# Side-chain replacements in a minibinder against a DUF6455 protein

The starting design was a helical minibinder of 87 residues, and its target was a DUF6455 domain-containing protein from Paracoccaceae. All structures and binding effects described here were computed, and no binder was made or tested.

Target sequence: MQVNVRPAGPGKDGATTNGGMPMFGSKRIAHHSDLMTRMSETVGADLGEAIAEGRIDAEMLRAATISCAGCDEAAECPSWLDDHAAGAEAPPDYCRNRNLMMALQG

Starting binder: QKFLSRSEKKEIFEHLFFAYKILLRKHSKKQALKYFITLIKSLAKSSGISPSEILELMEEMFEEYGEEAEDIAEEFKEMLREFFSEQ

The binder's first helix supplied most of the interface. Its His15 lay against target Ile29, Arg62 and Thr65, and its Phe18 against target Ser26, Ile29 and Ala30. Binder Glu11 formed a salt bridge with target Arg62, as did binder Arg25 with target Asp34 and Glu41. From the second helix, Tyr35 and Leu39 reached the target surface around Ile51 and Ala52.

Each design was built from, and compared with, the best one so far, called the reference. All replacements were in the binder.

## Design 1: Leu43 to Glu

Leu43, in the second helix, only grazed target Ala58. Replacing it with glutamate left predicted binding about the same, and the starting design remained the reference. Glu43 was equally peripheral, which probably explains why a charge was tolerated.

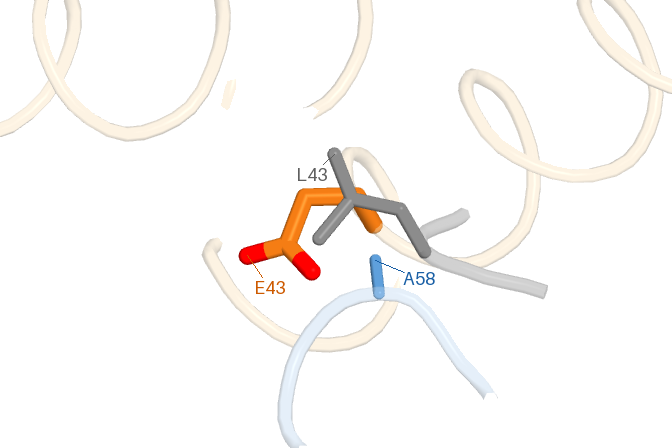
Leu43 to Glu near target Ala58, with the old side chain gray, the new one orange and target residues blue. The close-ups each come from a single predicted structure, whose polar contacts are dashed; the text counts only contacts that most of the models share.

## Design 2: Leu16 to Ile, Phe18 to Asn, Tyr35 to Ile, Leu43 to Ser

Leu16 rested on target Ala58, which Leu43 brushed. Phe18 covered target Ser26, Ile29 and Ala30, and Tyr35 met target Gly48 and Ala52. The calculation neither favored nor disfavored the replacements, and they were not kept. Asn18 lost target Ser26 and Ile35 lost target Gly48, but the other contacts at these positions survived, suggesting that neither ring was essential in this pose.

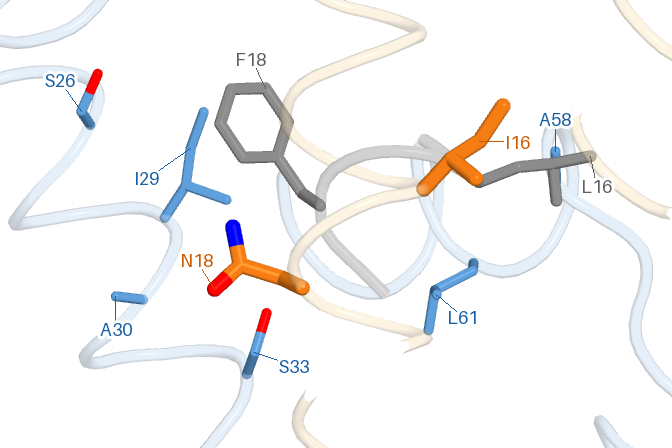
Phe18 to Asn and Leu16 to Ile, with target Ser26, Ile29, Ala30 and Ala58.

## Design 3: His27 to Tyr

His27, in the loop after the first helix, made marginal contact with target Gly48. The tyrosine design outperformed the reference in silico and took its place. Tyr27 lay against target Ala52, whose small side chain plausibly left room for a larger ring. Binder Ala19 and Ile22 gained contacts with target Ile51 and Leu47, respectively, while binder Leu39 loosened.

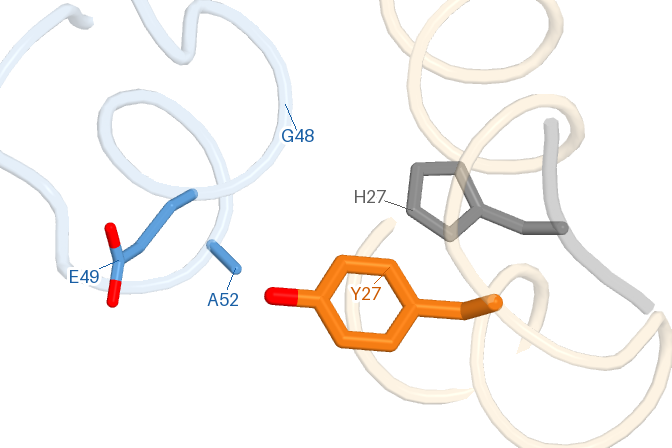
His27 to Tyr beside target Gly48, Glu49 and Ala52.

## Design 4: Glu14 to Thr, Lys30 to Glu, Leu39 to Phe, Ser85 to Ala

Glu14 skimmed target Phe24 and Ile29, and Leu39 skimmed target Ile51. Lys30 and Ser85 had no lasting target contact. Together the replacements were predicted to stabilize the complex, and all were carried forward.

The binder shifted. Thr14 settled against target Ile29, and Phe39 spanned target Ile51, Asp57 and Ala58. Binder Phe18 left target Ile29 and Ala30 for a site including Leu61. Fuller nonpolar packing is a likely explanation, although no single replacement can be credited.

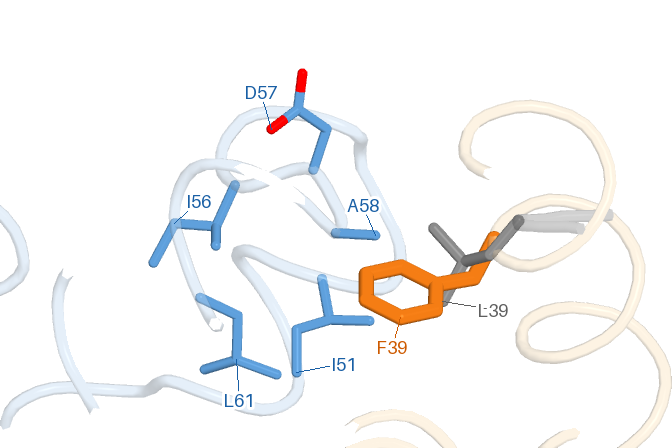
Leu39 to Phe among target Ile51, Asp57, Ala58 and Leu61.

## Design 5: Ile22 to Leu

Ile22, in the first helix, contacted target Leu47 and Ile51. Predicted binding was stronger with leucine, and this design became the reference. Leu22 had the same partners, so the contacts do not explain the gain. Leucine branches farther from the backbone and may have suited the helix or the hydrophobic patch better.

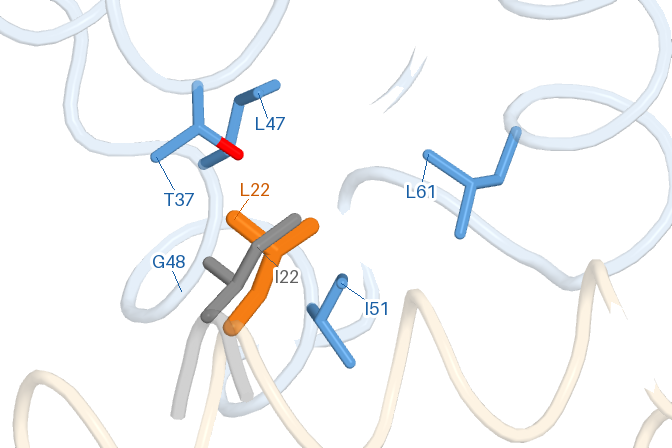
Ile22 to Leu against target Leu47 and Ile51.

## Design 6: Arg25 to Glu

Arg25 lay along target Thr37 and formed a salt bridge with target Glu41. Reversing its charge made little difference in silico, and arginine stayed. Glu25 lost the bridge and put a negative charge near target Glu41, so this pairing apparently contributed little.

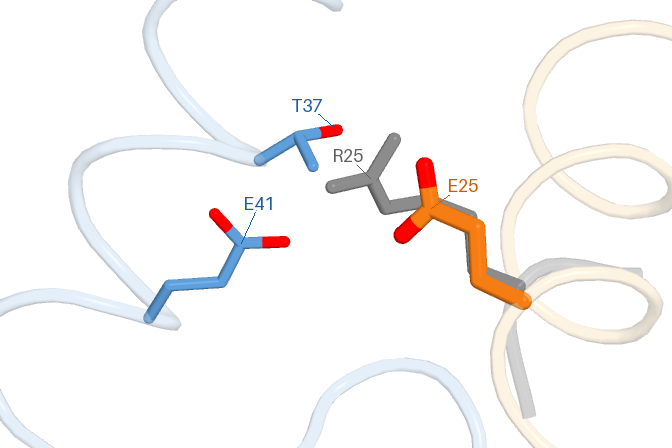
Arg25 to Glu near target Thr37 and Glu41.

## Design 7: Glu11 to Arg, Phe18 to Tyr, Phe39 to Tyr, Ser47 to Gly

Glu11 touched target Met23 and paired with target Arg62. Phe18 sat against target Ser33, Met36 and Leu61, and Phe39 against target Ile51, Asp57, Ala58 and Leu61. Ser47 brushed the target's N-terminus. The calculation strongly disfavored this combination, and it was dropped.

Arg11 lost the salt bridge and Tyr39 lost target Leu61, while Tyr18 gained hydrogen bonds to target Thr37 and the Ser33 backbone. Placing hydroxyls in largely nonpolar sites may have cost more than those bonds returned, but the effects were not separated.

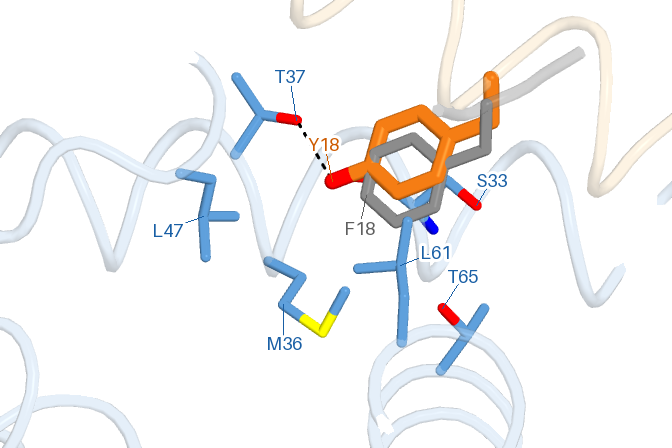
Phe18 to Tyr among target Ser33, Met36, Thr37 and Leu61.

## Design 8: Lys2 to Ser, Glu11 to Lys, Phe18 to Gln, Leu22 to Phe

Lys2 lay off the interface. Glu11 paired with target Arg62, Phe18 met target Ser33, Met36 and Leu61, and Leu22 met target Leu47 and Ile51. Predicted binding was much weaker, so the reference stood.

Lys11 lost the salt bridge. Gln18 hydrogen-bonded to target Ser33 and Thr65 but gave up Met36 and Leu61. Phe22 reached further, to target Thr37 and Leu61, yet its added contacts evidently did not rescue the design.

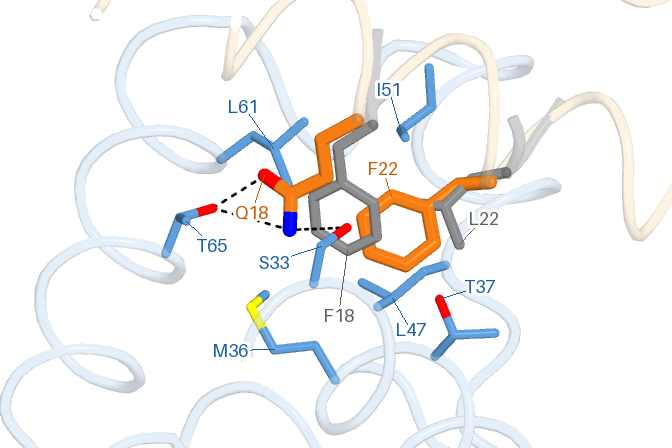
Leu22 to Phe and Phe18 to Gln, with target Ser33, Met36, Leu47, Ile51 and Leu61.

## Design 9: Glu11 to Asn

Glu11, which touched target Met23 and formed a salt bridge with target Arg62, was replaced alone. Predicted binding was essentially unchanged, and glutamate was retained. Asn11 kept both partners, hydrogen-bonding to the arginine, which suggests that a negative charge was dispensable here.

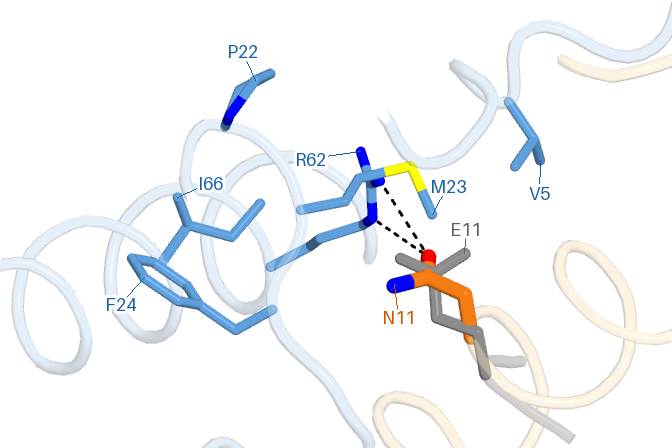
Glu11 to Asn near target Met23 and Arg62.

## Design 10: Lys2 to Arg, Thr14 to Glu, Phe39 to Met, Leu43 to Met

Lys2 had no steady partner. Thr14 touched target Ile29, Phe39 spanned target Ile51, Asp57, Ala58 and Leu61, and Leu43 rested on target Ala58. This design underperformed in silico and was set aside.

The pose moved, and Glu14 added target Ser26. Met39 kept only target Ala58, which Met43 scarcely reached. Losing the broad aromatic surface at position 39 may have contributed.

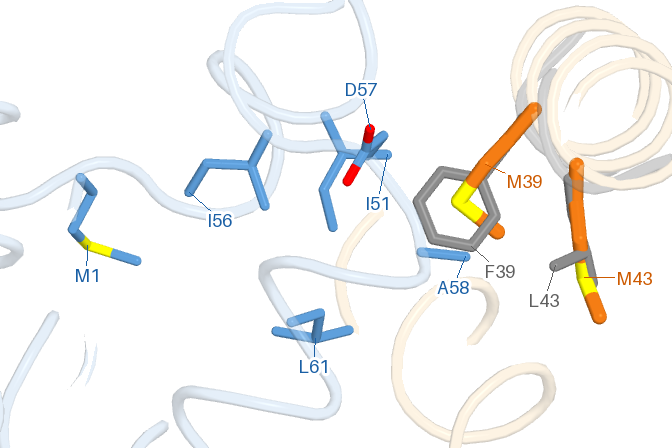
Phe39 to Met and Leu43 to Met, with target Ile51, Asp57, Ala58 and Leu61.

## Design 11: Glu11 to Leu, Arg25 to Lys, Leu43 to Glu, Ser46 to Leu

Glu11 met target Met23 and Arg62, Arg25 met target Thr37 and Glu41, and Leu43 touched target Ala58. Ser46 had no steady partner. The calculation favored the new design, which became the reference.

Leu11 lay against target Ser26 and Ile29, and Lys25 preserved the arginine's contacts. Glu43 took over the salt bridge to target Arg62, while Leu46 reached target Ala58, Glu59 and Arg62. Binder Lys21 also paired with target Asp34. The gain plausibly came from adding nonpolar surface while keeping the target arginine paired. Glu43 alone had been neutral in the starting design, where it formed no bridge.

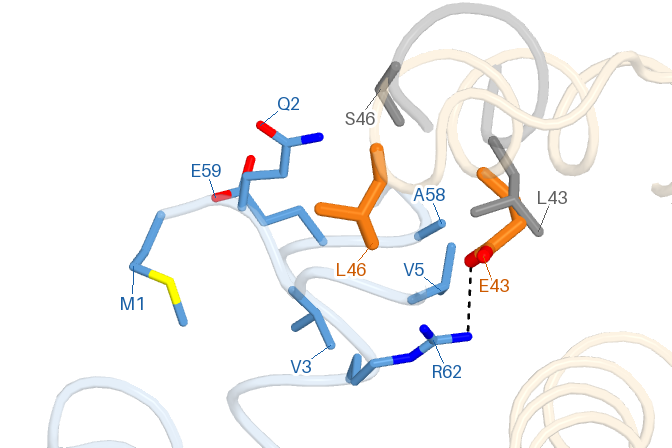
Ser46 to Leu and Leu43 to Glu near target Ala58, Glu59 and Arg62, with the old binder laid onto the new pose.

## Design 12: Leu11 to Phe

Leu11 contacted target Ser26 and Ile29. Phenylalanine was predicted to destabilize the complex and was not adopted. Phe11 touched target Pro22, Ile29 and Arg62, while binder His15 lost target Ile29 and Thr65, and the binder's Lys21 salt bridge disappeared. The bulkier ring may have disturbed its neighbors.

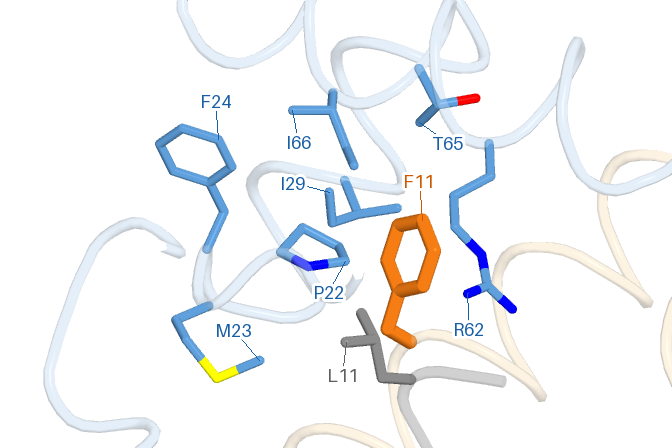
Leu11 to Phe among target Pro22, Ile29 and Arg62.

## Design 13: His15 to Gln

His15 sat against target Ile29, Arg62 and Thr65. With glutamine, the design performed about as well in silico, and the reference was unchanged. Gln15 lost target Ile29 but hydrogen-bonded to the other two partners, perhaps an even trade at this partly polar site.

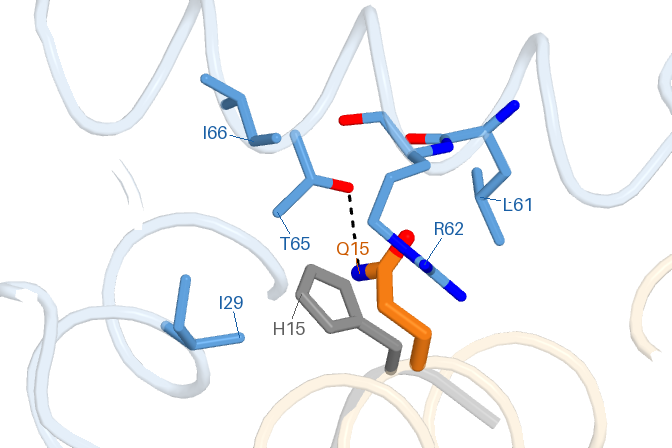
His15 to Gln beside target Ile29, Arg62 and Thr65.

## Design 14: Leu11 to Ser, Leu22 to Val, Lys25 to Asn, Glu43 to Asp

Leu11 touched target Ser26 and Ile29, and Leu22 target Leu47 and Ile51. Lys25 and Glu43 paired with target Glu41 and Arg62, respectively. Predicted binding weakened, and the replacements were discarded.

In a shifted pose, Ser11 touched only target Met23, Val22 lost target Ile51, and Asn25 had no steady partner. Asp43 kept its bridge but approached the like charge of target Glu59. The shorter side chains probably fitted less well as a group.

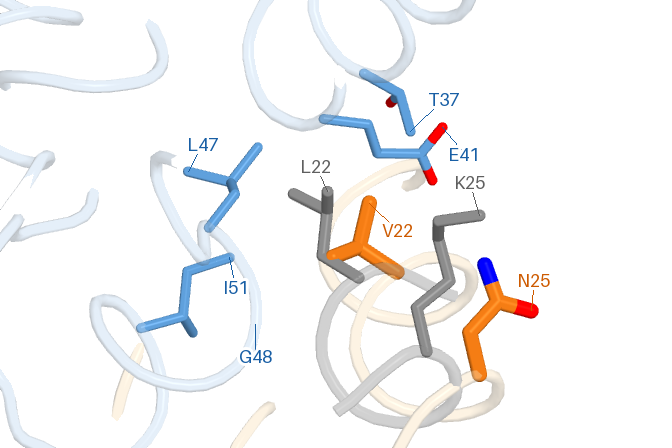
Leu22 to Val and Lys25 to Asn, with target Thr37, Glu41, Leu47 and Ile51.

## Design 15: Leu23 to Trp

Leu23, late in the first helix, lay against target Ile51 and Ala52. Tryptophan was heavily disfavored by the calculation, so leucine stayed. Trp23 kept both partners and hydrogen-bonded to the backbone of target Gly48. However, binder Leu22 lost target Ile51 and binder Tyr27 lost target Ala52, suggesting that the large ring crowded them out.

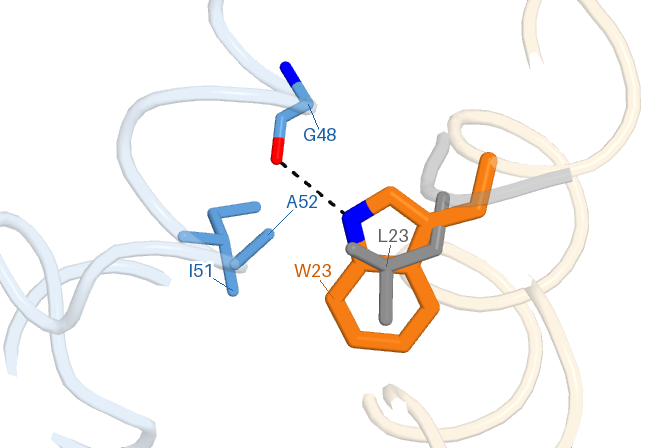
Leu23 to Trp against target Gly48, Ile51 and Ala52.

## Design 16: Lys2 to Gln, Leu4 to Lys, Leu11 to Glu, Phe39 to Met

Lys2 and Leu4 lay off the interface. Leu11 met target Ser26 and Ile29, and Phe39 met target Ile51, Asp57, Ala58 and Leu61. The design greatly underperformed in silico and was not carried forward.

As the binder shifted, Glu11 regained its bridge to target Arg62 but lost the leucine's contacts, and Met39 held only target Ile51. Reduced packing was again a plausible cause, though neither replacement was isolated.

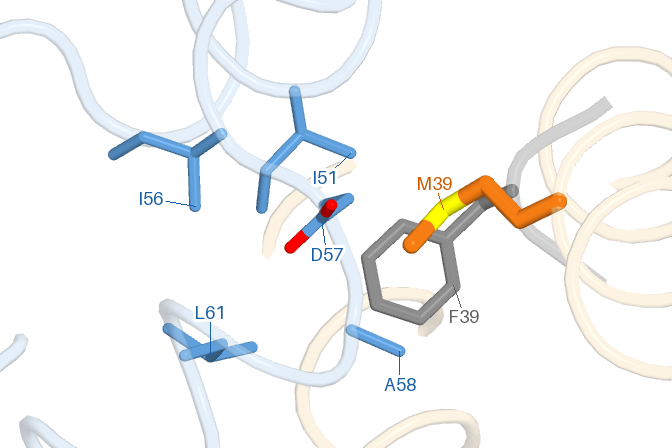
Phe39 to Met near target Ile51, Asp57, Ala58 and Leu61.

## Design 17: Phe18 to Val

Phe18 contacted target Ser33, Met36 and Leu61. Valine gave weaker predicted binding and was rejected. Val18 reached only target Ser33, so nonpolar character without length seemed insufficient. Asparagine had been tolerated here in design 2, but that preceded the shift that brought this position to target Leu61.

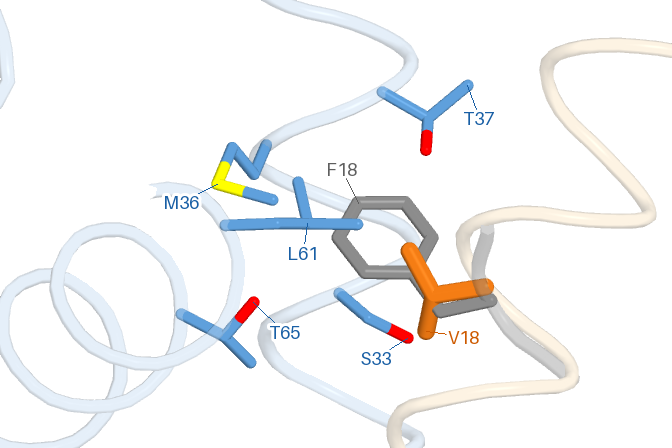
Phe18 to Val near target Ser33, Met36 and Leu61.

## Design 18: Glu8 to Gln, Phe18 to Asn, Ala19 to Glu, Ile49 to Phe

Glu8 and Ile49 made no steady target contact. Phe18 met target Ser33, Met36 and Leu61, and Ala19 lightly touched target Ile51 and Leu61. The calculation strongly disfavored this design, leaving the reference in place. The binder could not be positioned reliably, so its contacts are unknown. Removing the ring while putting a charge beside hydrophobic target residues may have been responsible.

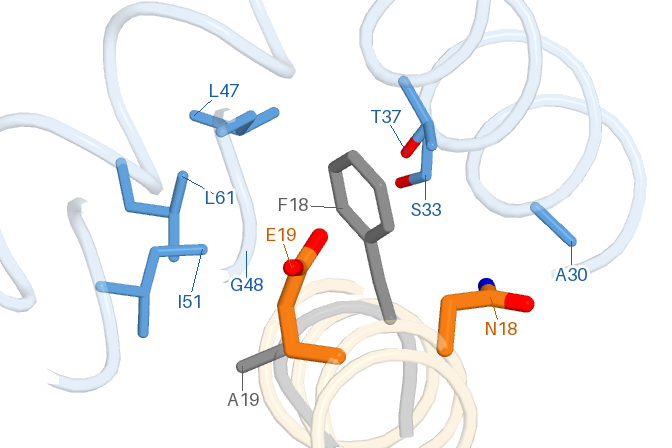
Phe18 to Asn and Ala19 to Glu, with target Ser33, Ile51 and Leu61.

## Design 19: Ala19 to Leu

Ala19 just reached target Ile51 and Leu61. Leucine was predicted to destabilize the complex severely, and alanine was kept. Leu19 contacted target Leu61, but binder Lys21, Leu23 and Ser42 lost contacts with target Asp34, Ala52 and Asp57, respectively. There was probably too little room for a larger side chain, even a hydrophobic one.

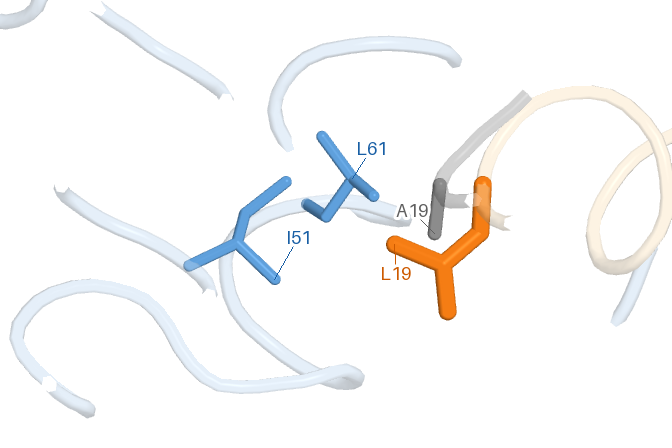
Ala19 to Leu between target Ile51 and Leu61.

## The overall best design

Design 11 was the best overall. It far outperformed the starting design in silico, and its interface was predicted with confidence. It carried Leu11, Thr14, Leu22, Lys25, Tyr27, Glu30, Phe39, Glu43, Leu46 and Ala85 as replacements.

Final binder: QKFLSRSEKKLIFTHLFFAYKLLLKKYSKEQALKYFITFIKSEAKLSGISPSEILELMEEMFEEYGEEAEDIAEEFKEMLREFFAEQ

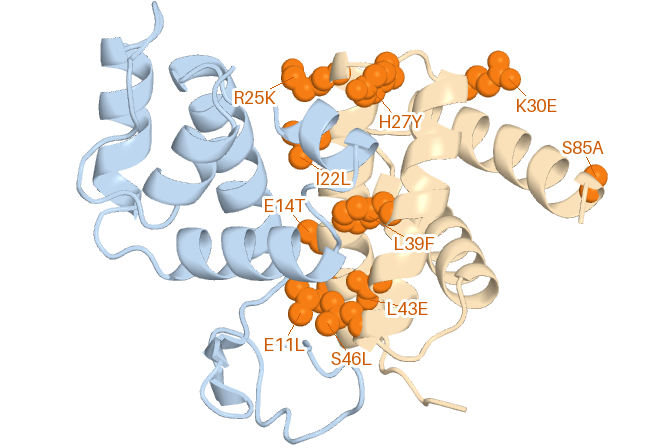
The final complex, with the target pale blue, the binder pale orange and side chains that differ from the start as orange spheres.

## What the predictions favor for this target

The predictions favor close hydrophobic packing over target Met36, Leu47, Ile51, Ala52 and Leu61. On the binder, that means phenylalanine at 18, alanine at 19, leucine at 22 and 23, and tyrosine at 27. Phenylalanine at 39 belongs to the same cluster, although it was only varied alongside other replacements.

Toward the edges, the preferred design placed Leu11 and Thr14 by target Ile29, and Leu46 and Glu43 by target Arg62. Binder position 15 accepted histidine or glutamine. Binder Lys21, Lys25 and Lys26 paired with target Asp34, Glu41 and Asp46, but reversing the charge at 25 had little predicted effect.

The calculations argue against extra bulk at binder positions 11, 19 and 23, and against shortening 18 in the final pose. Combinations that put polar groups into the hydrophobic cluster were also disfavored in that pose, even when they added hydrogen bonds.